Engineer: The target is acyl carrier protein from an alphaproteobacterium, with this sequence: MADFQEIVEHIIGHLRKVVPPGTEIAAESRIVGDLGLDSLVVMNFVMALEDDFDVSLTMDSLAKVETVGDLARTLEALTKR
The starting binder is an antibody Fv, heavy chain then light chain, each numbered straight through from its first residue: VH: DVQLQESGPSLVKPSQTLSLTCSVTGDSVTSDRWSWIRKFPGNRLEYMGYVSKKGNAYYNPSLKSRISITRDTSKNQYYLDLNSVTTEDTATYYCANRLLDYWGQGTLVTVSA VL: DIVLTQSPATLSVTPGNSVSLSCRASQSVWIRLHWYQQKSHESPRLLIKFASVLESGIPSRFSGSGSGTDFTLSINSVETEDFGMYFCQQAVQRPPTFGGGTKLEIK

Computed backbone of the complex, before any changes:
């Protein structure tokens, strides 16, 4: 599977499709707190990642995720098994 | 539009392997996650498992020692094998896509001596 | 692991009246809760996705509400074609699970 930086860029790619144009997105960006996404958009984003990385993102896994970097680390750990 | 169709035997004897095929048209079997679901007599639905976009499988833990889901990209098909069946495996078997918004018509499989 | 409890098990209604069907989850499923209709000898038909989003081609008399653990499917002015089974399904964790269903029948 892709390394951490590739995963970050992949996540940012999905987020750009659903945030206002010009929004700065980095590994430090807080997914829920900074981006203002409604629940349906978040669920579609999560599903896209599950499919692209062939993983399951449980609510317990997501509860520990605040930033794009946190999510990338979670995805990296899930794909290394 | 995506279309799915199940095919396979309608009668299987206990202890045998139940084998079904799902033919996919209107999409590639590699472009989505593809599921097997079954409906028992009495209207209980059970999600059995899927084959992922990468070709890996997920199995419901209730079935994992008995189930295999595979695909053939050249035929645009994916498959269900359920080993060591009993009469409790009598059900209508469906194939479906990731979102479960496209379903096959279903095939009734009876497990009987 | 997530149990979905649908109530009532059977609902008898005169066409033209409105009904609500309940689905309760044993733990939060966010909005990853879907509703299906299944008539005799047919495949399940997706009605509502993500708790409240009407699937394309489904009549507007169907609507869904709820989040977390408590969900409702509403049918305004039931028509004769609406009789059959209704299932909820969670997609928040594997394996996806279905409720036991509500049978909607003519009174």
């Amino acid at each position: 599977m892709a390394d951490f930086q590739e995963i970050v860029e992949h996540i940012i790619g999905h987020l750009r499709k659903v945030v206002p144009p010009g929004t700065e997105i980095a590994a430090e960006s807080r997914i829920v707190g900074d981006l203002g996404l409604d629940s349906l958009v978040v669920m579609n984003f999560v599903m896209a990642l599950e499919d692209d990385f062939d993983v399951s993102l449980t609510m317990d896994s997501l509860a520990k995720v605040e930033t794009v970097g946190d999510l990338a680390r979670t995805l990296e750990a899930l794909t290394k098994r | 539009d995506v279309q799915l169709q199940e095919s396979g035997p309608s009668l299987v004897k206990p202890s045998q392997t139940l084998s079904l095929t799902c033919s996919v048209t209107g999409d590639s079997v590699t472009s989505d996650r593809w599921s097997w679901i079954r409906k028992f007599p009495g209207n209980r639905l059970e999600y059995m498992g899927y084959v992922s976009k990468k070709g890996n499988a997920y199995y419901n833990p209730s079935l994992k020692s008995r189930i295999s889901i595979t695909r053939d990209t050249s035929k645009n098909q994916y498959y269900l094998d359920l080993n060591s069946v009993t009469t409790e495996d009598t059900a209508t078997y469906y194939c479906a896509n990731r979102l479960l918004d496209y379903w096959g018509q279903g095939t009734l499989v009876t497990v009987s001596a | 692991d997530i149990v979905l409890t649908q109530s009532p098990a059977t609902l008898s209604v005169t066409p033209g009246n409105s009904v609500s069907l309940s689905c309760r989850a044993s733990q939060s499923v966010w909005i990853r809760l879907h509703w299906y209709q299944q008539k005799s000898h047919e495949s399940p038909r997706l009605l509502i996705k993500f708790a409240s989003v009407l699937e394309s081609g489904i009549p507007s008399r169907f609507s869904g509400s709820g989040s977390g653990t408590d969900f409702t499917l509403s049918i305004n002015s039931v028509e004769t074609e609406d009789f059959g089974m209704y299932f909820c399904q969670q997609a928040v964790q594997r394996p996806p699970t279905f409720g036991g269903g509500t049978k909607l029948e003519i009174k």

Analyst: No measured affinities stand behind anything said here; the structures and the outcomes alike are computed predictions.

Engineer: Could you give me your verdict on heavy Arg33Lys, in CDR-H1, together with light Phe50Trp, in CDR-L2: a help, a hindrance, or neither for binding the target?

Analyst: A hindrance, and a large one by prediction. In the parent, meaning the best design so far, heavy Arg33 forms a salt bridge with target Asp51, while light Phe50 lies against target Leu40, Met43 and Met47. The mutant has no reliably modelled placement on the target, so there are no new contacts to read. Tryptophan's extra bulk may be hard to fit among those three side chains, but the two mutations came together and can't be judged apart. The parent stays as it was.

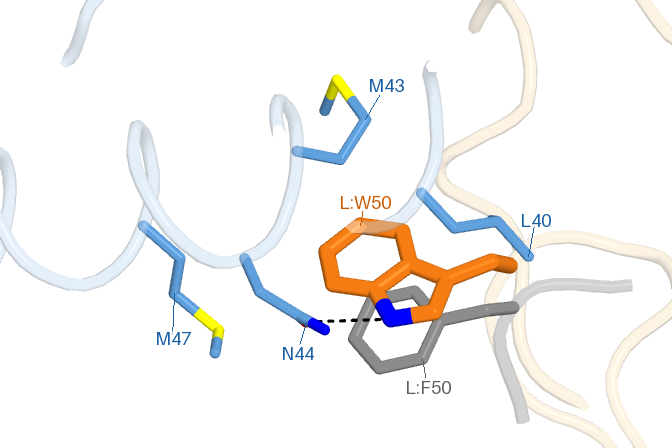
Close-up of light Phe50Trp, with the old side chain gray, the new one orange, and target residues Leu40, Met43, Asn44 and Met47 blue. Here and below, any dashes link polar atoms that lie close in one sampled model; some don't hold up in repeat predictions, and the text doesn't count them.

Engineer: Tell me plainly whether this set helps or harms the binder's binding: heavy Asn56Arg in CDR-H2, heavy Leu99Asn in CDR-H3, light Ser28Thr in CDR-L1 and light Phe50Tyr in CDR-L2.

Analyst: Harms, according to the prediction, and plainly so. In the parent, heavy Asn56 hydrogen-bonds to target Asp54, heavy Leu99 rests on target Met47, and light Ser28 makes only slight contact with target Met59. Light Phe50 covers Leu40, Met43 and Met47. The model again can't settle where the mutant sits. One likely cost is heavy Leu99Asn, which sets a polar side chain against the oily Met47, though four mutations share the result. None is kept.

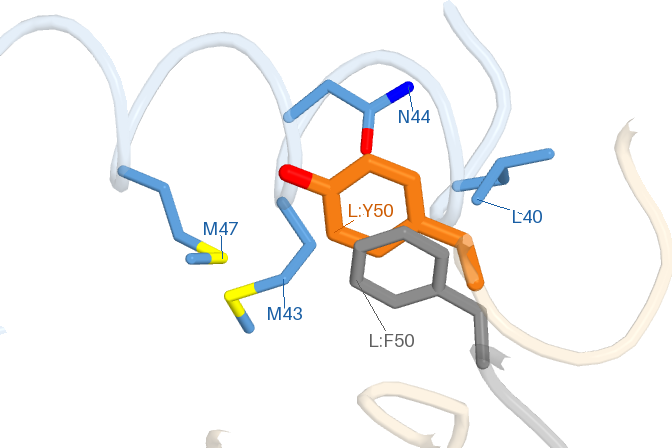
Close-up of light Phe50Tyr, with target residues Leu40, Met43, Asn44 and Met47.

Engineer: Would heavy Lys54Trp in CDR-H2, with light Ser28Leu and Arg32Lys in CDR-L1 and light Val53Ser in CDR-L2, be a gain or a loss for binding to the target?

Analyst: A loss, predicted to be large. Heavy Lys54 lies against target Phe53 and Asp54 in the parent. Light Arg32 packs on target Met43 and pairs with the opposite charge of Glu50, light Val53 touches Leu40, and light Ser28 grazes Met59. No dependable pose comes out for the mutant. Replacing heavy Lys54 with tryptophan gives up a positive charge beside acidic Asp54, which may hurt, but the blame can't be divided among the four. The parent is unchanged.

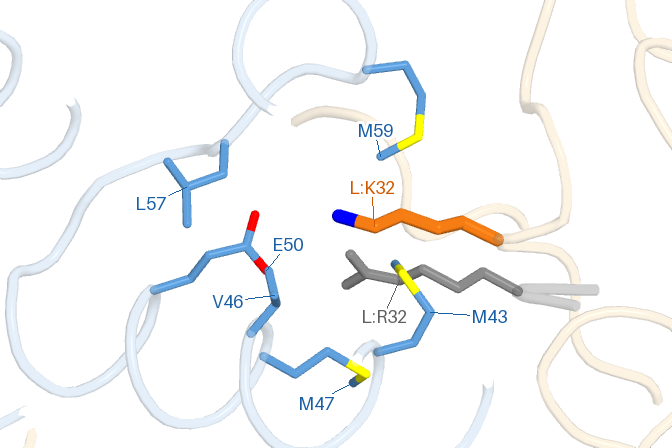
Close-up of light Arg32Lys, with target residues Met43, Val46, Met47, Glu50, Leu57 and Met59.

Engineer: Had light Phe50Val in CDR-L2 and light Val92Asp in CDR-L3 been chosen, would the binder have held onto the target more firmly?

Analyst: Yes, more firmly, by a plain predicted margin. Light Val50 still packs on target Leu40 and Met43 but gives up Met47. Light Asp92 trades its packing on Met59 for packing on Thr58, and its side chain hydrogen-bonds to the backbone of Met59. Nearby, light Arg32 gains a hydrogen bond to the backbone of Leu57, heavy Lys54 gains one to the backbone of Asp52, and light Gln93 now packs on Thr58. Valine's smaller size may let the surfaces settle together, though the two mutations aren't separated. Both carry forward into the new parent.

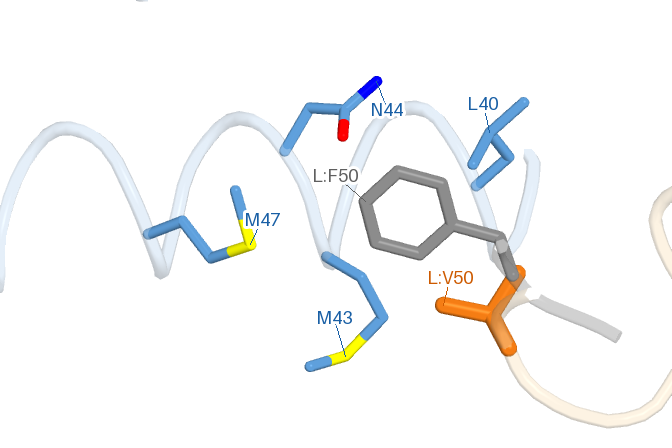
Close-up of light Phe50Val, with target residues Leu40, Met43, Asn44 and Met47.

Engineer: Is the mutant with heavy Arg98Ser in CDR-H3, light Ser28Tyr in CDR-L1, and light Arg94Ile and Pro96Ser in CDR-L3 going to bind the target worse?

Analyst: No, better, by a plain predicted margin. Heavy Arg98 had packed on target Met47 and Asp51 and made salt bridges with Glu50 and Asp51; heavy Ser98 has only a faint contact with Met47. Heavy Arg33 now pairs with Glu50, packs on it, and hydrogen-bonds to the backbone of Met47. Perhaps removing one arginine leaves Glu50 free for the other.

Light Ile94 packs on Thr58 where Arg94 had packed on Ser56. Light Tyr28 still only brushes Met59, and light position 96 has no lasting target contact either way. There are losses too: heavy Lys53 drops its salt bridge with Asp52, and light Asp92 its packing on Thr58. All four mutations join the parent, with the credit undivided.

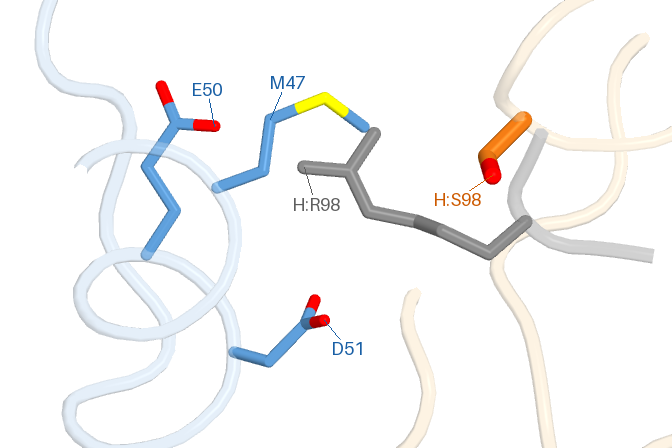
Close-up of heavy Arg98Ser, with target residues Met47, Glu50 and Asp51.

Engineer: What is your verdict on heavy Tyr50Ile, Ser52Thr and Asn56His, all in CDR-H2, with light Arg32Phe in CDR-L1: a help, a hindrance, or neither?

Analyst: A hindrance, with a large predicted drop. Light Arg32 has three roles in the parent: packing on target Met43, a salt bridge with Glu50, and a hydrogen bond to the backbone of Leu57. Heavy Ser52 and Asn56 both hydrogen-bond to Asp54, while heavy Tyr50 has no stable target contact. The mutant's position is too uncertain to interpret. Phenylalanine can't form a salt bridge with Glu50, a probable part of the loss, but the other three mutations may contribute. The parent stands.

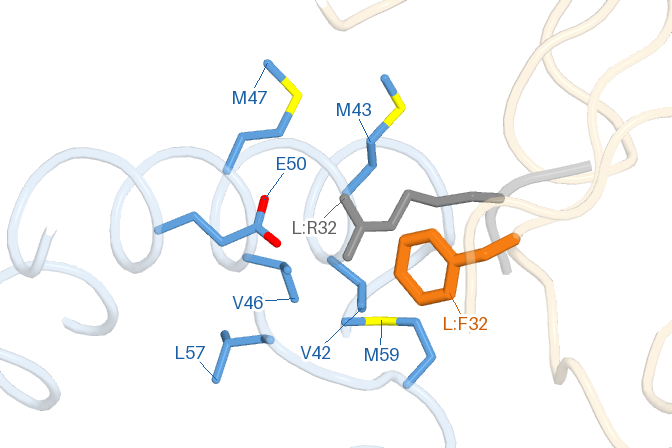
Close-up of light Arg32Phe, with target residues Val42, Met43, Val46, Met47, Glu50, Leu57 and Met59.

Engineer: Does heavy Leu99Tyr in CDR-H3, paired with light Val50Arg in CDR-L2, help or harm the binding?

Analyst: Harms, and the predicted loss is large. Heavy Tyr99 still packs on target Met47, as leucine did. Light Arg50 keeps Leu40 and Met43 but loses Ser39. Some contacts appear: heavy Tyr58 on Asp54, light Tyr28 on Met59, and light Trp30 on Met43. Against them, heavy Arg33 loses its salt bridge and packing with Glu50 and its hydrogen bond to the backbone of Met47. A long, charged side chain at light 50 probably suits the oily Leu40 and Met43 poorly, though heavy Leu99Tyr could share the blame. Neither mutation is kept.

Engineer: Would heavy Lys54Gly and Tyr58Lys in CDR-H2, light Val50Phe in CDR-L2 and light Ile94Gln in CDR-L3 be a gain or a loss?

Analyst: A loss, again predicted to be large. In the parent, heavy Lys54 hydrogen-bonds to the backbone of target Asp52 and packs on Asp54, and heavy Tyr58 hydrogen-bonds to both the backbone and side chain of Asp54. Light Val50 packs on Ser39, Leu40 and Met43, and light Ile94 on Thr58. The mutant yields no trustworthy pose. Glycine has no side chain to replace what heavy Lys54 does, a likely cost, while light Val50Phe restores the bulkier starting residue. Four mutations at once leave their shares unknown. The parent remains.

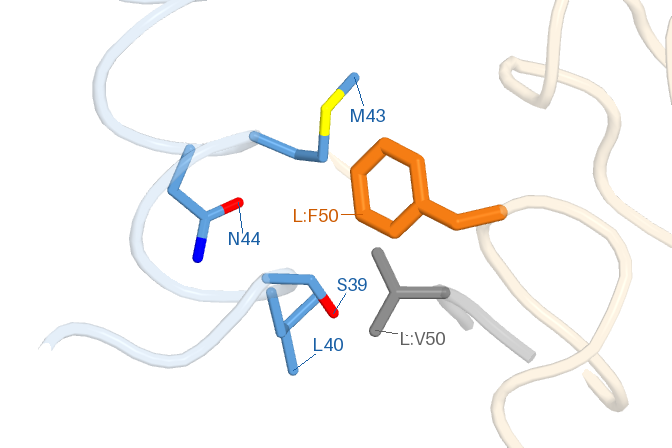
Close-up of light Val50Phe, with target residues Ser39, Leu40, Met43 and Asn44.

Engineer: Had light Val50Ile in CDR-L2 been chosen by itself, would the binder have held on more firmly?

Analyst: No, far less firmly, the prediction says. Light Ile50 keeps its packing on target Leu40 and Met43 but loses Ser39, and light Gln93 no longer packs on Met59. Isoleucine is just as oily as valine and only slightly larger, so size may be what matters here. Even so, these few lost contacts seem too small to account for so large a drop. As the only mutation, it does own the result. Light Val50 stays in the parent.

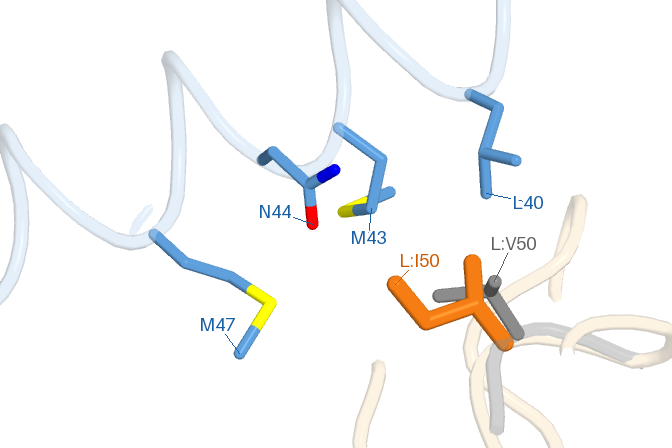
Close-up of light Val50Ile, the old binder laid onto the new pose, with target residues Leu40, Met43, Asn44 and Met47.

Engineer: Is the mutant with heavy Tyr50Trp in CDR-H2 and light Ile31Leu in CDR-L1 going to bind the target worse?

Analyst: Yes, much worse by prediction. Light Ile31 packs on target Val42 and Met43; light Leu31 packs on Ser39 and Met43 instead. Heavy position 50 has no steady target contact before or after. Light Tyr28 gains packing on Met59, but heavy Arg33 loses its packing on Glu50, light Val50 loses Ser39, and light Asp92 loses a backbone-to-backbone hydrogen bond with Met59. Leucine is as large and oily as isoleucine but shaped differently, which might disturb the fit. The contacts don't say which mutation matters more. The parent is kept.

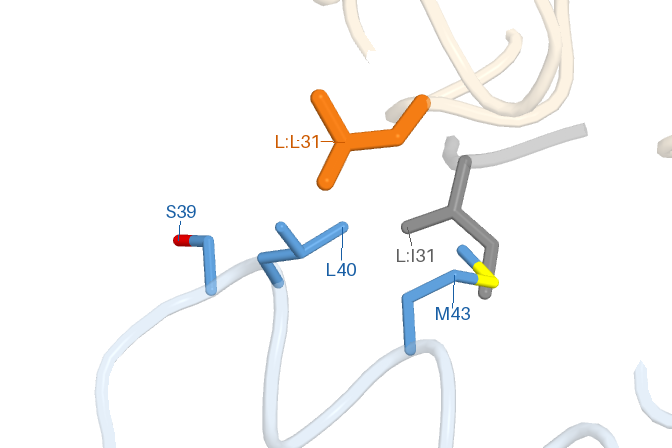
Close-up of light Ile31Leu, the old binder laid onto the new pose, with target residues Ser39, Leu40 and Met43.

Engineer: Your verdict on heavy Arg33Lys in CDR-H1 with light Asp92Leu in CDR-L3: a help, a hindrance, or neither?

Analyst: A hindrance, and a large one in the predictions. Heavy Arg33 is busy in this parent: salt bridges with target Glu50 and Asp51, packing on Glu50, and a hydrogen bond to the backbone of Met47. Light Asp92 packs on Met59 and joins it backbone to backbone. The mutant's pose can't be pinned down. Lysine keeps the positive charge but has fewer hydrogen-bonding groups than arginine, so it may not fill all those roles. Light Asp92Leu could also be at fault. Both are dropped.

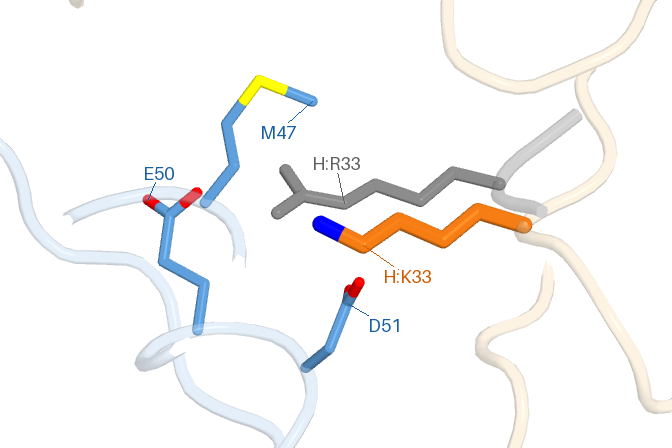
Close-up of heavy Arg33Lys, with target residues Met47, Glu50 and Asp51.

Engineer: Do heavy Ser52Asp in CDR-H2 and heavy Ser98Arg in CDR-H3 help or harm the binding?

Analyst: Harm, with a large predicted loss. Heavy Ser52 hydrogen-bonds to target Asp54 in the parent; heavy Asp52 instead crowds that residue with a like charge, and repulsion is the probable trouble. Heavy Arg98 returns to the starting residue but only skims Glu50 and Asp51. The whole binder shifts on the target. Heavy Arg33 leaves Glu50 and the backbone of Met47 for a salt bridge with Asp54 and hydrogen bonds to the backbones of Asp54 and Val55. Either mutation could be driving the shift. The parent is unchanged.

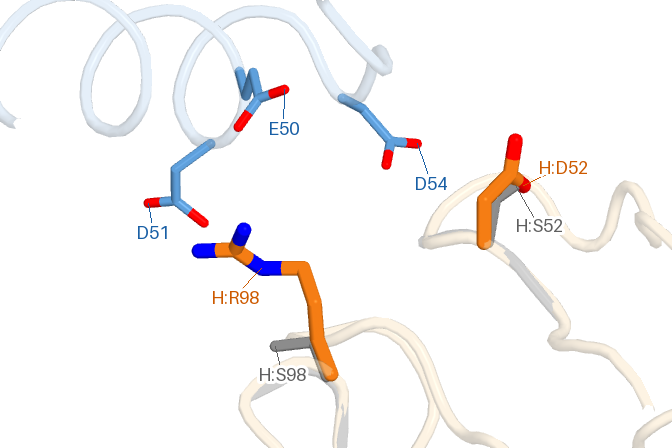
Close-up of heavy Ser52Asp and Ser98Arg, the old binder laid onto the new pose, with target residues Glu50, Asp51 and Asp54.

Engineer: Would heavy Ser52Ala in CDR-H2 with light Arg32Asn in CDR-L1 be a gain or a loss for binding?

Analyst: A loss, and a large one as modelled. Heavy Ser52 gives a hydrogen bond to target Asp54, and light Arg32 combines packing on Met43, a salt bridge with Glu50 and a hydrogen bond to the backbone of Leu57. No clear pose emerges for the mutant. Alanine lacks serine's hydroxyl and asparagine lacks arginine's charge, so both probably give something up, in unknown proportion. The parent keeps serine and arginine.

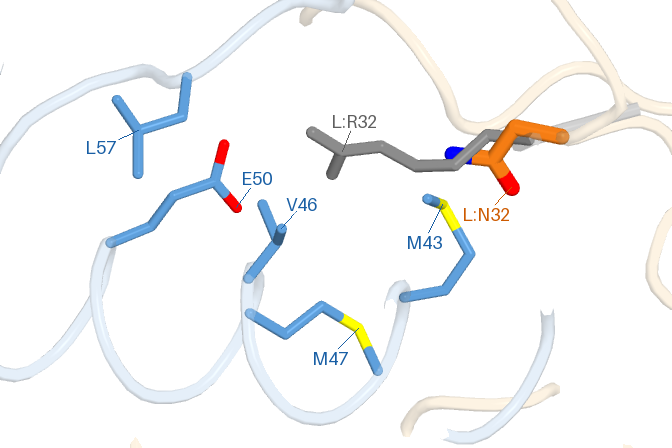
Close-up of light Arg32Asn, with target residues Met43, Val46, Met47, Glu50 and Leu57.

Engineer: Had light Leu33Phe in CDR-L1 been chosen, would the binder have held the target more firmly?

Analyst: Yes, far more firmly, according to the prediction. Yet light position 33 has no steady target contact as leucine or as phenylalanine. Around it, light Tyr28 gains packing on target Met59 and light Ile31 gains packing on Ser39, while light Gln93 loses its packing on Met59. The larger aromatic ring may support its own loop from within, but that is a guess: these modest changes don't explain so large a gain. The mutation stands alone, so the credit is its own, and it enters the parent.

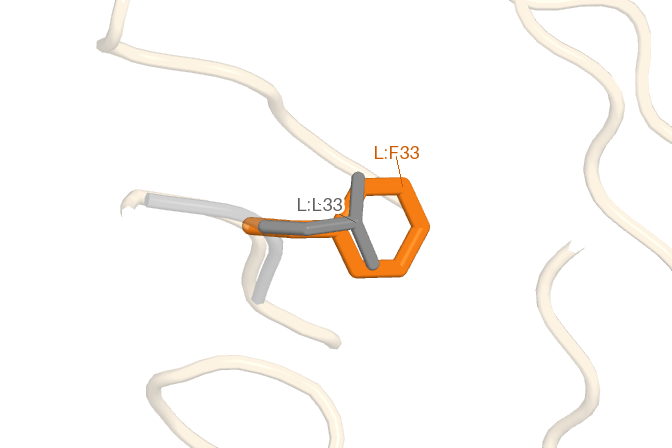
Close-up of light Leu33Phe, with no target residue close enough to be drawn.

Engineer: Is the mutant with light Gln93Asn and Ile94Tyr, neighbors in CDR-L3, going to bind worse?

Analyst: Yes, plainly worse by prediction. Light Gln93 hydrogen-bonds to the backbones of target Met59 and Asp60 and to the side chain of Asp60, which it also packs on. Light Asn93 keeps only a light touch on Thr58 and Met59; being shorter, it may not reach. Light Tyr94 loses the steady contact with Thr58 that isoleucine had, and heavy Asn56 stops packing on Asp54. This pair alone can't show which mutation costs more. The parent holds.

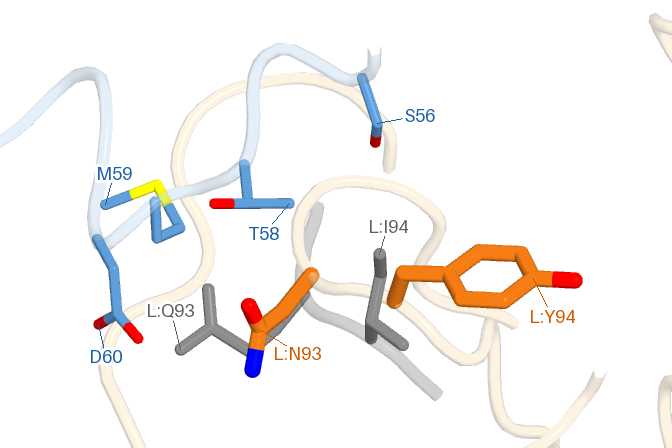
Close-up of light Gln93Asn and Ile94Tyr, with target residues Ser56, Thr58, Met59 and Asp60.

Engineer: And light Ile94Tyr without its neighbor: a help, a hindrance, or neither?

Analyst: A hindrance, plain in size, by prediction. Light Tyr94 has just a marginal contact with target Thr58, where isoleucine packs properly. Light Gln93, though unmutated, loses its hydrogen bonds to the backbones of Met59 and Asp60. Tyrosine's larger ring may displace its neighbor. So this mutation is enough to weaken the predicted binding without light Gln93Asn, whose own effect remains unknown. Light Ile94 stays.

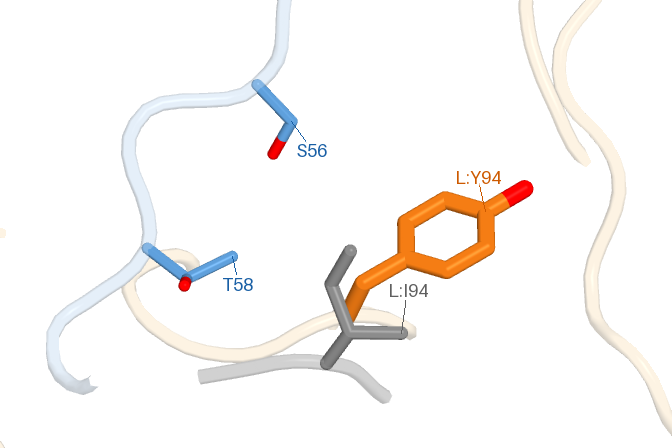
Close-up of light Ile94Tyr, with target residues Ser56 and Thr58.

Engineer: Does heavy Tyr50Ile in CDR-H2, on its own this time, help or harm the binding?

Analyst: Harms, plainly, in the prediction. Neither tyrosine nor isoleucine has a steady target contact here. The changes lie elsewhere: heavy Arg33 loses its hydrogen bond to the backbone of target Met47 and its packing on Glu50, and light Gln93 swaps a hydrogen bond to the backbone of Met59 for packing on that residue. Heavy Tyr50 may therefore help indirectly, by keeping heavy Arg33 well placed. The parent retains the tyrosine.

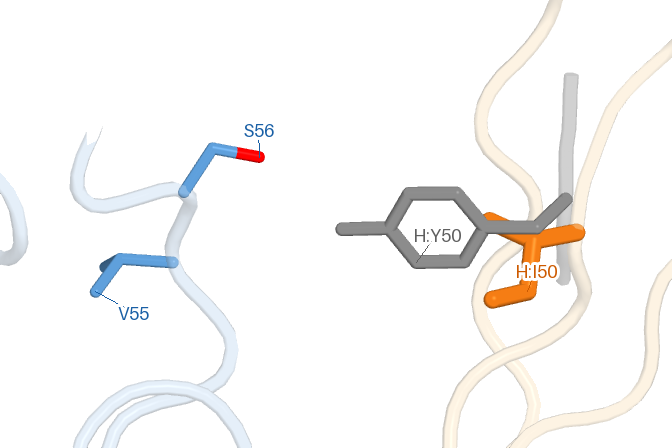
Close-up of heavy Tyr50Ile, with target residues Val55 and Ser56.

Engineer: Would light Val29Leu in CDR-L1 be a gain or a loss for binding to the target?

Analyst: Neither one; the prediction puts it about level with the parent. Light position 29 lies at the edge of the contact, just reaching target Met59 with either side chain. Light Tyr28 does lose its packing on Met59, with no clear penalty. Valine and leucine are both oily, and so slight a contact probably leaves little to gain or lose. The mutation isn't carried forward.

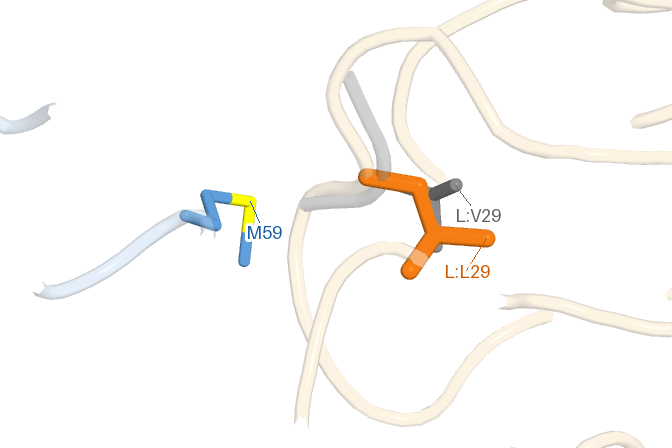
Close-up of light Val29Leu, with target residue Met59.

Engineer: Which design is the overall best, then?

Analyst: The parent carrying light Leu33Phe, predicted to bind far better than the starting binder. It has heavy Arg98Ser and light Ser28Tyr, Leu33Phe, Phe50Val, Val92Asp, Arg94Ile and Pro96Ser, and its interface is modelled with confidence.
Final binder, heavy chain then light chain: VH: DVQLQESGPSLVKPSQTLSLTCSVTGDSVTSDRWSWIRKFPGNRLEYMGYVSKKGNAYYNPSLKSRISITRDTSKNQYYLDLNSVTTEDTATYYCANSLLDYWGQGTLVTVSA VL: DIVLTQSPATLSVTPGNSVSLSCRASQYVWIRFHWYQQKSHESPRLLIKVASVLESGIPSRFSGSGSGTDFTLSINSVETEDFGMYFCQQADQIPSTFGGGTKLEIK

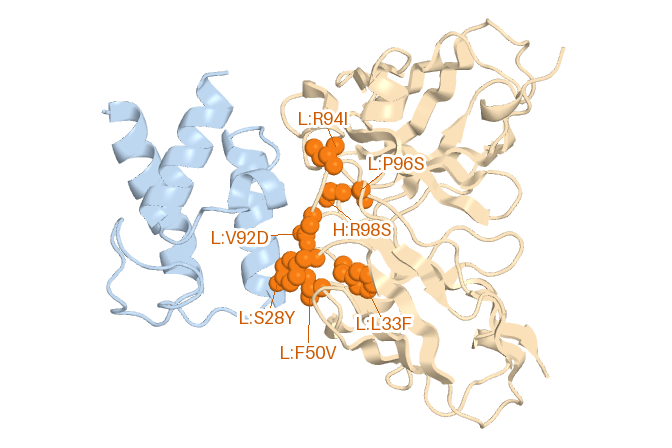
The whole final complex, target pale blue and binder pale orange, with the side chains that differ from the start shown as orange spheres.

Engineer: What does this target want from a binder?

Analyst: The predictions favor matching two kinds of surface. The first is acidic: target Glu50, Asp51, Asp52 and Asp54. It favors arginine at heavy 33 and light 32, lysine at heavy 53 and 54, and small or polar hydrogen-bonding residues at heavy 52, 56 and 58. Lysine in place of either arginine appears only in losing mutants, always with other mutations, so that preference is likely rather than proven. Avoid adding negative charge at heavy 52. More positive charge isn't automatically better, since heavy Arg98 was lost in a mutant that improved.

The second is oily: target Leu40, Met43, Met47 and Met59. It favors leucine at heavy 99, tryptophan at light 30, isoleucine at light 31 and a compact valine at light 50. Only isoleucine was tried alone against that valine, and it fell far behind; the larger or charged choices lost in company.

At the edge near Thr58 to Asp60, keep glutamine at light 93 and isoleucine at light 94, where tyrosine loses even alone. Aspartate at light 92 came in with a winning pair, so its own worth is unsettled.

Finally, look beyond direct contacts. Phenylalanine at light 33 and tyrosine at heavy 50 barely meet the target, yet single mutations there shift the predicted binding, so the residues that support the loops deserve as much care as those that touch.